Scientist: The target is a YwqK family toxin-antitoxin system antitoxin from Helicobacter bilis: MQGSCKGILKHGKFVGYYPSGILAWEVHYKDDKLHGRFSHFYPNGSPHFTGFYKDGVLHGDFTQYARDNTALKTTFKKGVLHNWLYVITEGKRIQALQYYYGKLTAQKYLN

The starting minibinder is: MSEAEKELKEELDEVKKARVPKPVRDLLIANIGLVIVRKYGLTFEEIVKKVKKFMPDVDENSEAFKILYNLYMLGKGKKKQ

The two are predicted to dock like this:
């Protein structure tokens, strides 16, 4: 889990691996705070989920992949869901929820 | 254990190991739950019980189950009562 140098503030990319040697996660820090992209992978190396931090807080696009070609895509703003959350199957958006600073405001079935 | 429970437990164990913030955890649980429900034809009540079996700290009023409920009901074209 921890890849930092002793006594040095975390800055830049840090990674963790499964016992198999496959990349498990990758995060970025700025001045000891999570900042930038984070990515996690399944034990077989395929993408699990990815998103962004800004100054230690979830911010920006987020994507999660299921093993059956289902993905979930959404956006965080100031640590909460904001705007659309899409469920995507076989490359097509099939459902959507809409949030305004963490509150559900709309929902649609898409074709 | 059933195949649905084996697959769910495996996915939820990966979520626990990731030690992510609660909003990410809840999204992961919701998407995993949706996939399992679709694959094995479960009801919302069934998937909630199974998730709580493997993650008892996730209460029934969690954002995870709210997101899952809304996606589940949209997929069926009717509201859960």
């Amino acid at each position: 889990m921890q890849g930092s140098c002793k006594g040095i503030l975390k800055h830049g990319k840090f990674v963790g691996y499964y016992p198999s040697g496959i990349l498990a996660w990758e995060v970025h820090y700025k001045d000891d705070k999570l900042h930038g992209r984070f990515s996690h992978f399944y034990p077989n190396g395929s993408p699990h989920f990815t998103g962004f931090y800004k100054d230690g807080v979830l911010h920006g696009d987020f994507t999660q992949y299921a093993r059956d070609n289902t993905a979930l895509k959404t956006t965080f703003k100031k640590g909460v869901l904001h705007n659309w959350l899409y469920v995507i199957t076989e490359g097509k958006r099939i459902q959507a929820l809409q949030y305004y600073y963490g509150k559900l405001t709309a929902q649609k079935y898409l074709n | 254990m059933s195949e649905a429970e084996k697959e769910l437990k495996e996915e939820l164990d990966e979520v626990k190991k990731a030690r992510v913030p609660k909003p990410v955890r809840d999204l992961l649980i919701a998407n995993i739950g949706l996939v399992i429900v679709r694959k094995y034809g479960l009801t919302f009540e069934e998937i909630v019980k199974k998730v709580k079996k493997f993650m008892p700290d996730v209460d029934e009023n969690s954002e995870a189950f709210k997101i899952l409920y809304n996606l589940y009901m949209l997929g069926k074209g009717k509201k859960k009562q």

Colleague: All structures and changes in binding here are predictions, not measurements.

Scientist: The first candidate is binder replacement L74K, in helix 4. The leucine rests against target Q107 and K108.

Colleague: It is predicted to be harmless but no help, so the starting design remains the incumbent. Lysine still reaches Q107, perhaps because its long stem partly substitutes for leucine.

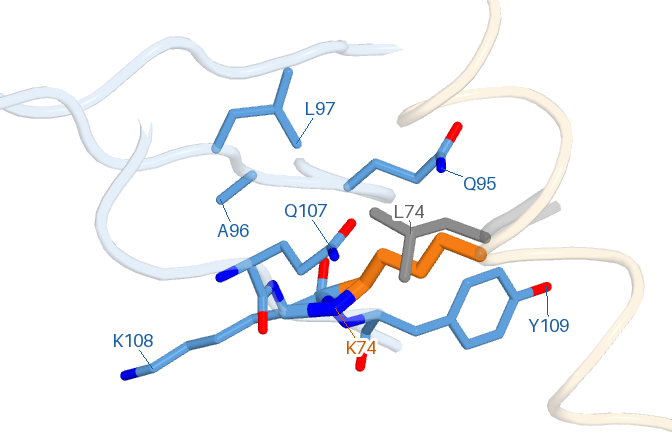
L74K near target Q107 and K108, with the old side chain gray, the new one orange and target residues blue. Only one of the repeated predictions is pictured each time, with dashes for its possible hydrogen bonds; the text goes by what most predictions agree on, which may be fewer bonds.

Scientist: What about L27V+N70T? In helix 2, L27 meets target F62, L72, F76 and L81; in helix 4, N70 meets L97.

Colleague: The pair ranks better and becomes the incumbent. Valine keeps all but F76, threonine adds target Q107, and binder E11 gains a hydrogen bond to target Y42. Neither replacement can be credited alone.

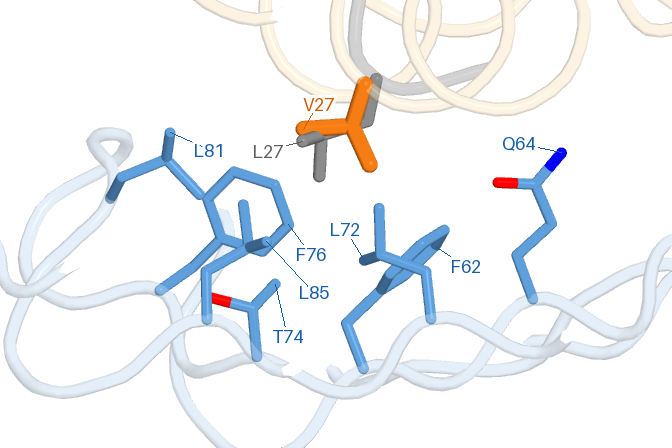
L27V beside target F62, L72, F76 and L81.

Scientist: And I67F+G75E? In helix 4, I67 grazes target L81, L97 and Y99, while G75 skims Q95 and Y109.

Colleague: The calculation disfavors it. Phenylalanine contacts target L85 and L97, and glutamate hydrogen-bonds to Q95, but binder V27 loses target F62 and binder L34 loses V87. Added bulk may displace helix 2.

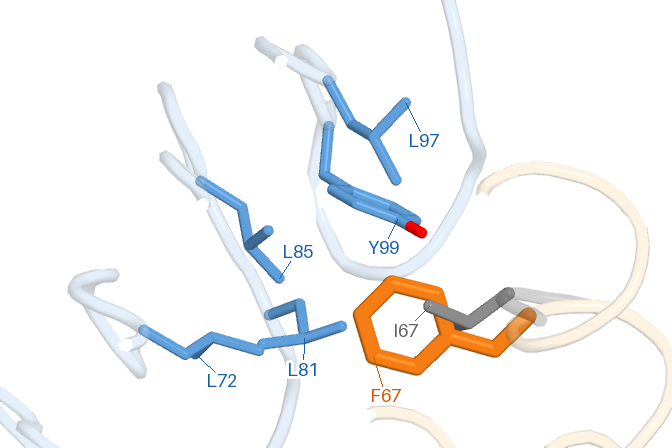
I67F among target L81, L85 and L97.

Scientist: How does P23F fare? This helix 2 proline lies against target L58 and F76.

Colleague: It ranks worse. The ring reaches target F76, G79, V80 and L81 but leaves L58, and binder P21 and V24 lose contacts too. Compact, rigid proline probably seats this end of the helix better.

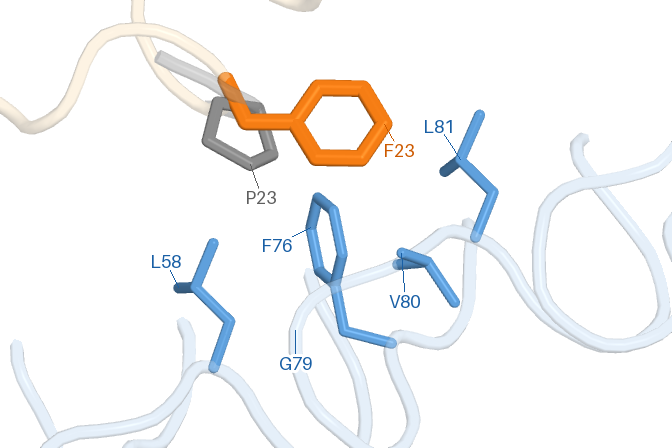
P23F near target L58, F76 and L81.

Scientist: Consider L71Q+K80Y. L71 touches target V87, Q95 and L97, with a backbone hydrogen bond to Q95; loop residue K80 has no steady partner.

Colleague: The ranking is essentially unchanged, so the incumbent stays. Glutamine gives up V87 but keeps the rest, including the backbone bond, which needs no particular side chain. Tyrosine only brushes target Y109.

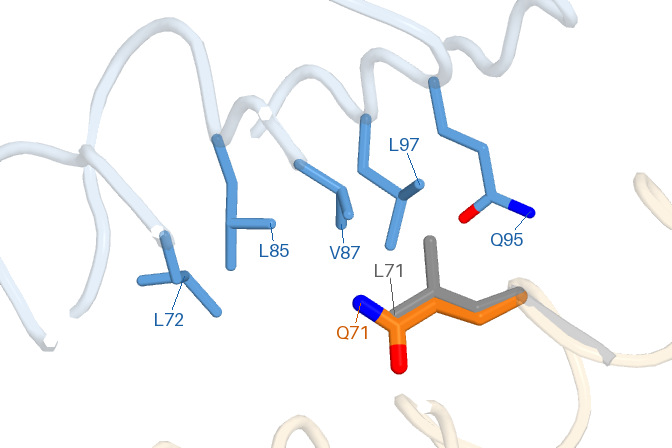
L71Q beside target V87, Q95 and L97.

Scientist: What of N31F? This helix 2 asparagine hydrogen-bonds to target Q64 and touches L72.

Colleague: It is favored by the calculation and joins the incumbent. The ring spreads across target Q64, A66, T70, A71 and L72. Covering that shallow patch plausibly outweighs the lost hydrogen bond.

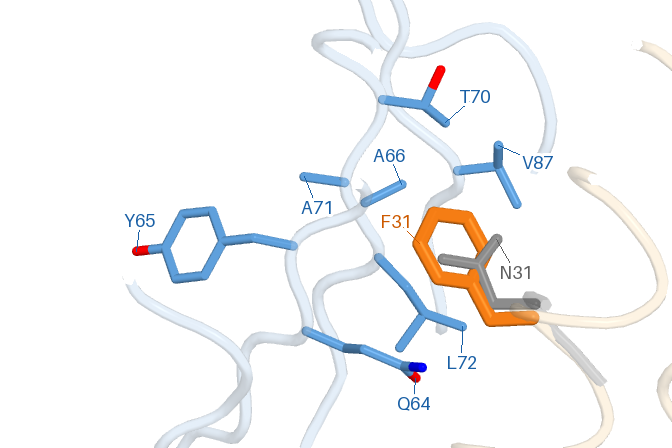
N31F against target Q64, A66, T70, A71 and L72.

Scientist: Now L28I+L74A. L28 contacts target F49 and Q64, with a backbone hydrogen bond to Q64; L74 currently touches target Q95, Q107, K108 and Y109.

Colleague: Together they are predicted to be harmful. Isoleucine keeps its partners and adds F62, whereas alanine hardly reaches the target, and binder T70 loses Q107. That suggests alanine is the problem, without isolating it.

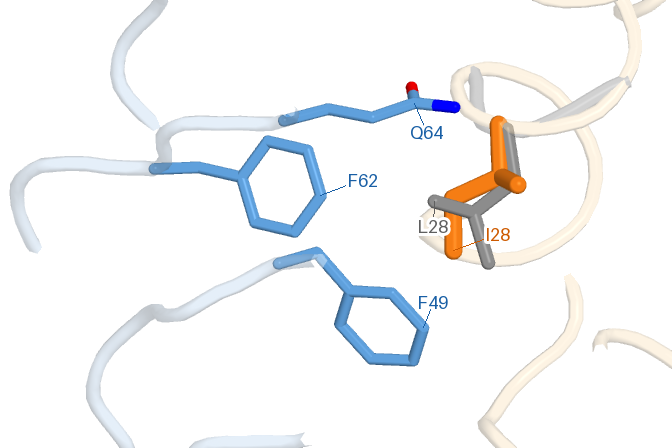
L28I near target F49, F62 and Q64.

Scientist: And V24F+F31M? V24, in helix 2, sits against target L58, F62 and F76; F31 covers the patch around Q64.

Colleague: This ranks far worse. F24 trades F76 for target F38 and F49, methionine misses A66, and binder P21 and P23 both leave L58. Crowding at 24 and thinner coverage at 31 could both contribute.

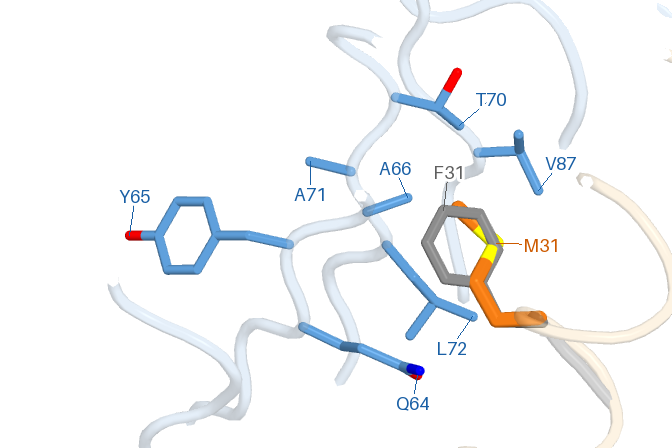
F31M beside target Q64, A66 and L72.

Scientist: What about F31R+L34H? The same ring goes, along with a helix 2 leucine touching target V87.

Colleague: It is disfavored by the calculation. Arginine forms a salt bridge with target D68 and hydrogen bonds to Q64 and the T70 backbone; histidine bonds to Q95. These may not repay the cost of shedding water and losing nonpolar contact.

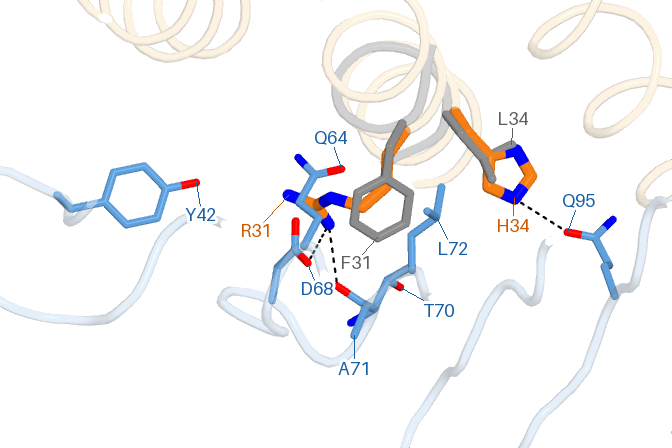
F31R+L34H near target Q64, D68, T70 and Q95.

Scientist: How about V27R? The valine nestles among target F62, L72 and L81.

Colleague: It ranks far worse, and the calculation cannot place the binder reliably. A long, charged side chain is probably incompatible with that hydrophobic cluster.

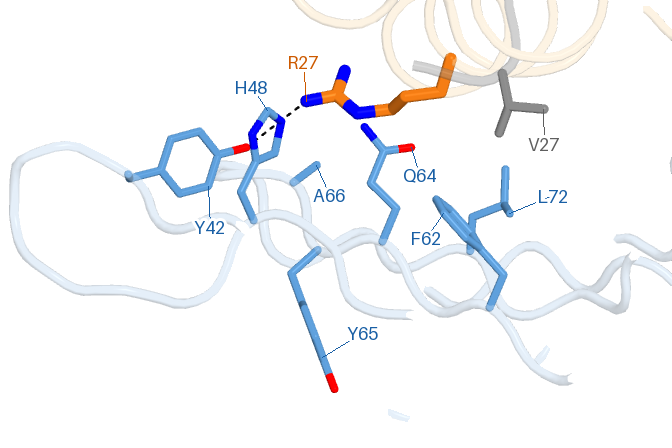
V27R with target F62, Q64 and L72.

Scientist: And V27F, facing the same cluster?

Colleague: That is predicted to be harmful. The ring adds target F76 and L85, yet binder P21 and P23 lose L58. Size apparently matters as well as hydrophobicity.

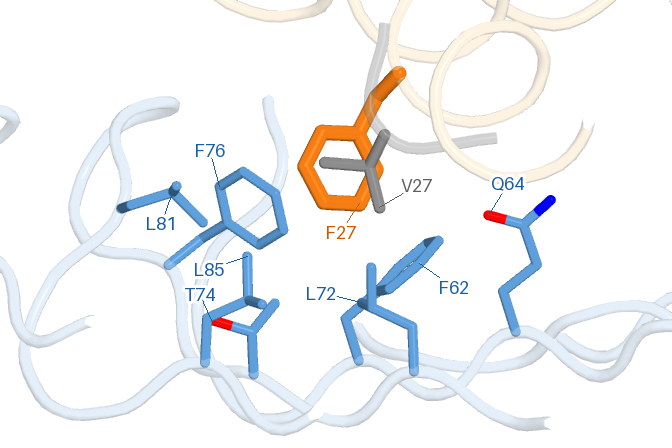
V27F among target F62, L72, F76, L81 and L85.

Scientist: What does L28M do, where leucine meets target F49 and Q64?

Colleague: It ranks about level and is not kept. Methionine preserves both contacts and the backbone bond while adding target H48, so a flexible nonpolar chain seems acceptable.

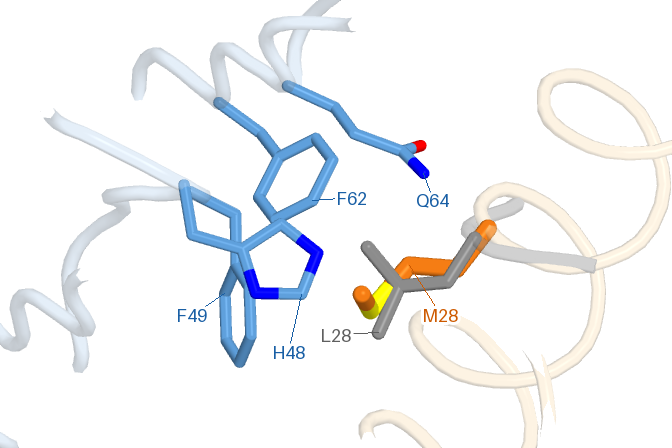
L28M beside target H48, F49 and Q64.

Scientist: Take I67T+T70D. I67 lightly touches target L81, L97 and Y99, and binder T70 meets L97 and Q107.

Colleague: The calculation strongly disfavors it. T67 stays peripheral, while aspartate hydrogen-bonds to target Y99 and touches L104, abandoning L97 and Q107. More polarity beside these leucines may be costly, though the replacements' effects cannot be separated.

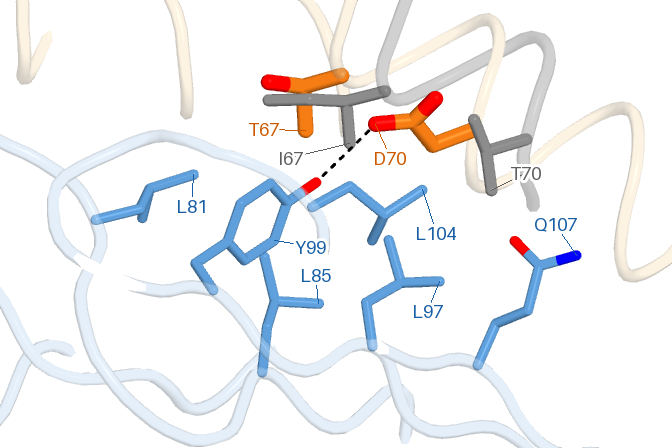
I67T+T70D near target L97, Y99, L104 and Q107.

Scientist: What about V24F+L74F? Valine touches target L58, F62 and F76; leucine touches Q95 and Q107 through Y109.

Colleague: It is predicted to be very harmful. F74 loses Q95. F24 again reaches F38 and F49 while binder P21 and P23 leave L58, a recurrence that casts suspicion on the ring at 24.

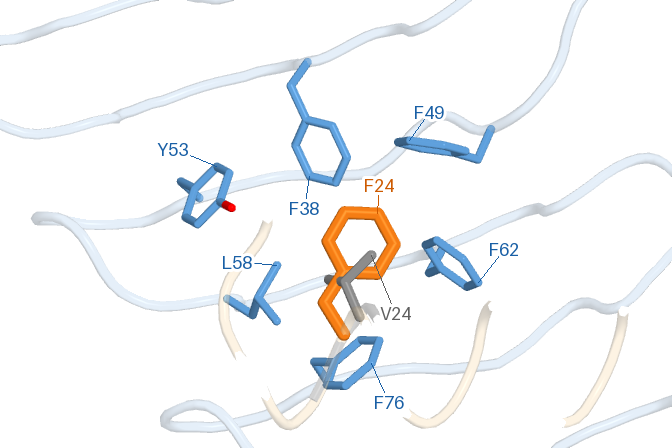
V24F among target F38, F49, L58 and F62.

Scientist: And I67A alone, given isoleucine's faint contact with target L81, L97 and Y99?

Colleague: It ranks worse. Alanine grazes the same residues, so local contacts don't explain it. Binder P21 and P23 lose target L58, hinting that isoleucine supports the binder's overall shape.

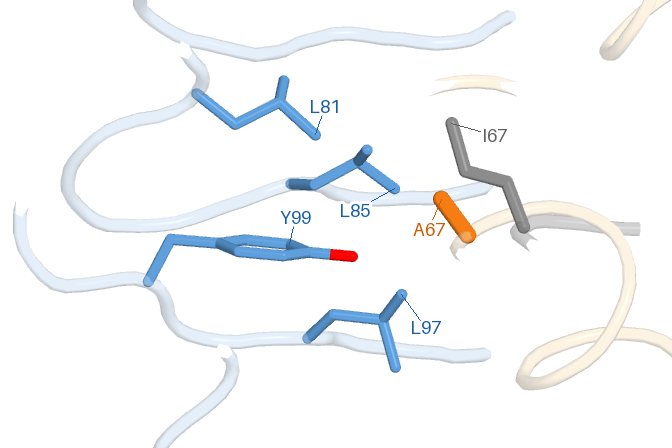
I67A near target L81, L97 and Y99.

Scientist: Consider E14V+R38I. E14, in helix 1, hydrogen-bonds to target Y18 and touches P43; R38, in helix 2, skims target T70, V87, I94 and Q95.

Colleague: The pair is heavily disfavored by the calculation. Valine meets target Y42 and P43, and isoleucine meets V87, but the binder shifts, with its A18 and V20 leaving target F49. Either replacement could be responsible.

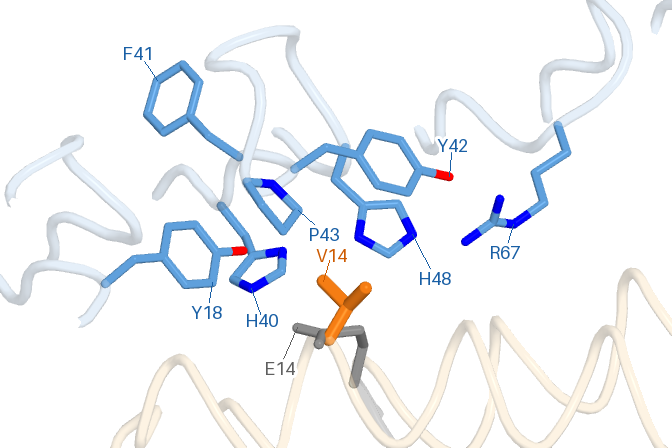
E14V beside target Y18, Y42 and P43.

Scientist: How does V24Y fare in the site formed by target L58, F62 and F76?

Colleague: It is predicted to be harmful. Tyrosine keeps those partners and adds F38 and Y53, but binder P21 loses L58. As with phenylalanine, the ring seems too large for its neighbors to stay seated.

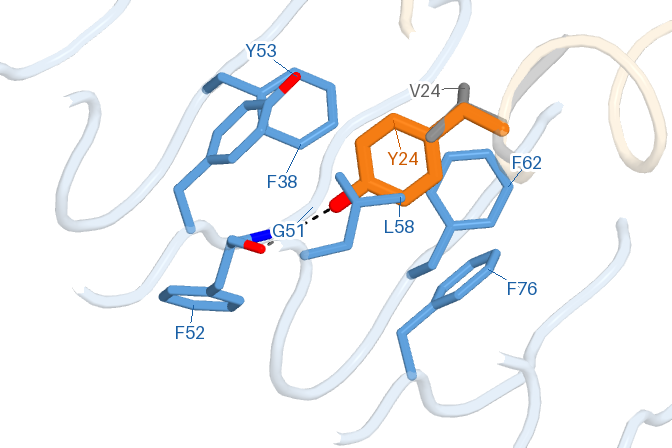
V24Y among target F38, Y53, L58, F62 and F76.

Scientist: And E11K+L74A? E11, in helix 1, has a salt bridge with target R67 and a hydrogen bond to Y42; L74 lies against Q95 and Q107 through Y109.

Colleague: It ranks worse. Lysine loses both bonds, and alanine again makes only glancing contact. Charge reversal near R67 and the shortened side chain are both plausible causes.

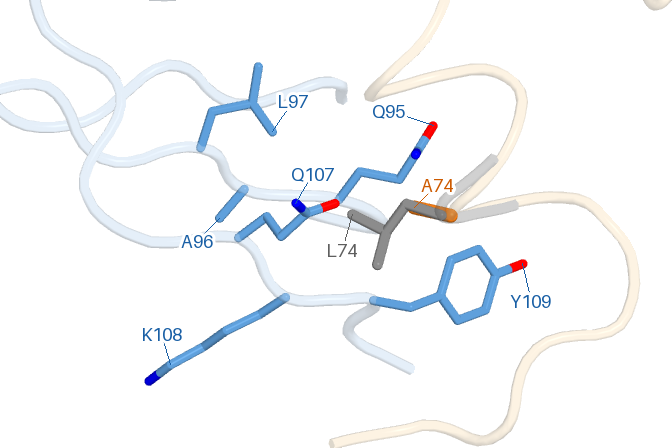
L74A near target Q95, Q107, K108 and Y109.

Scientist: What about E14R, replacing the glutamate that bonds to target Y18 and touches P43?

Colleague: It is predicted to be harmless, with no gain, so the incumbent stands. Arginine lies along target Y42, P43 and H48, perhaps offsetting the lost bond and the like charge of nearby R67.

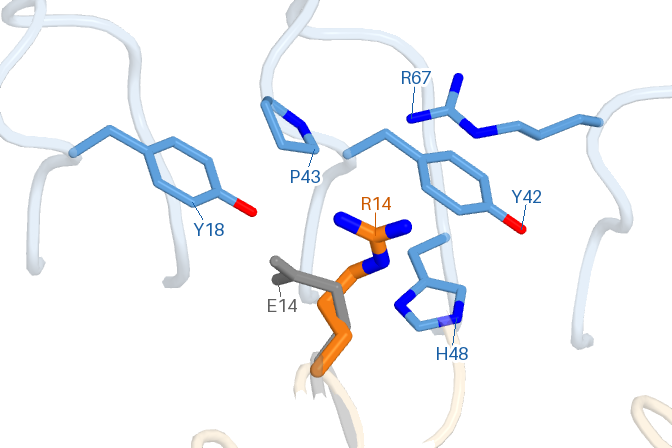
E14R beside target Y42, P43, H48 and R67.

Scientist: Which design is best overall?

Colleague: The incumbent carrying L27V+N70T+N31F ranks far better than the start, with a confidently predicted interface: MSEAEKELKEELDEVKKARVPKPVRDVLIAFIGLVIVRKYGLTFEEIVKKVKKFMPDVDENSEAFKILYTLYMLGKGKKKQ

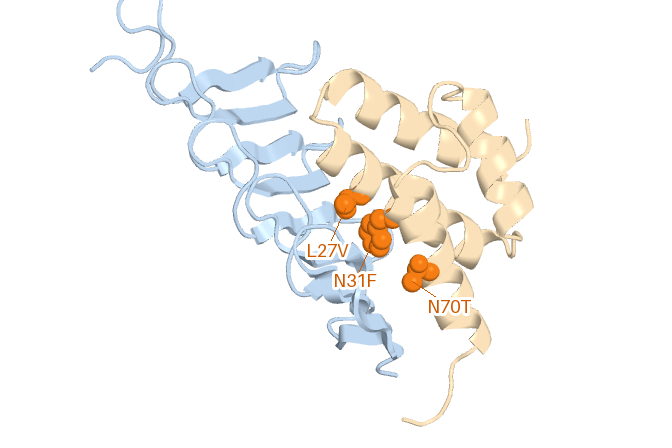
The final complex, with the target pale blue, the binder pale orange and side chains differing from the start as orange spheres.

Scientist: So what does this target want from a binder?

Colleague: The predictions favor a closely fitted, nonpolar helix 2. That means compact P23, V24 and V27 against target L58, F62, L72, F76 and L81, leucine or methionine at 28 beside target F49, and phenylalanine at 31 over the patch from Q64 to L72.

In helix 4, they favor keeping I67, with threonine at 70 beside target L97 and a long side chain, leucine or lysine, at 74. Binder L71 offers a backbone bond to target Q95. In helix 1, E11 complements target R67, while position 14 accepts glutamate or arginine.

They argue against aromatic rings at 23, 24 or 27, arginine at 27 and alanine at 67. Evidence from paired replacements also cautions against charge at 31 or 70 and alanine at 74. Extra contacts at one position are a poor guide when neighboring residues lose theirs.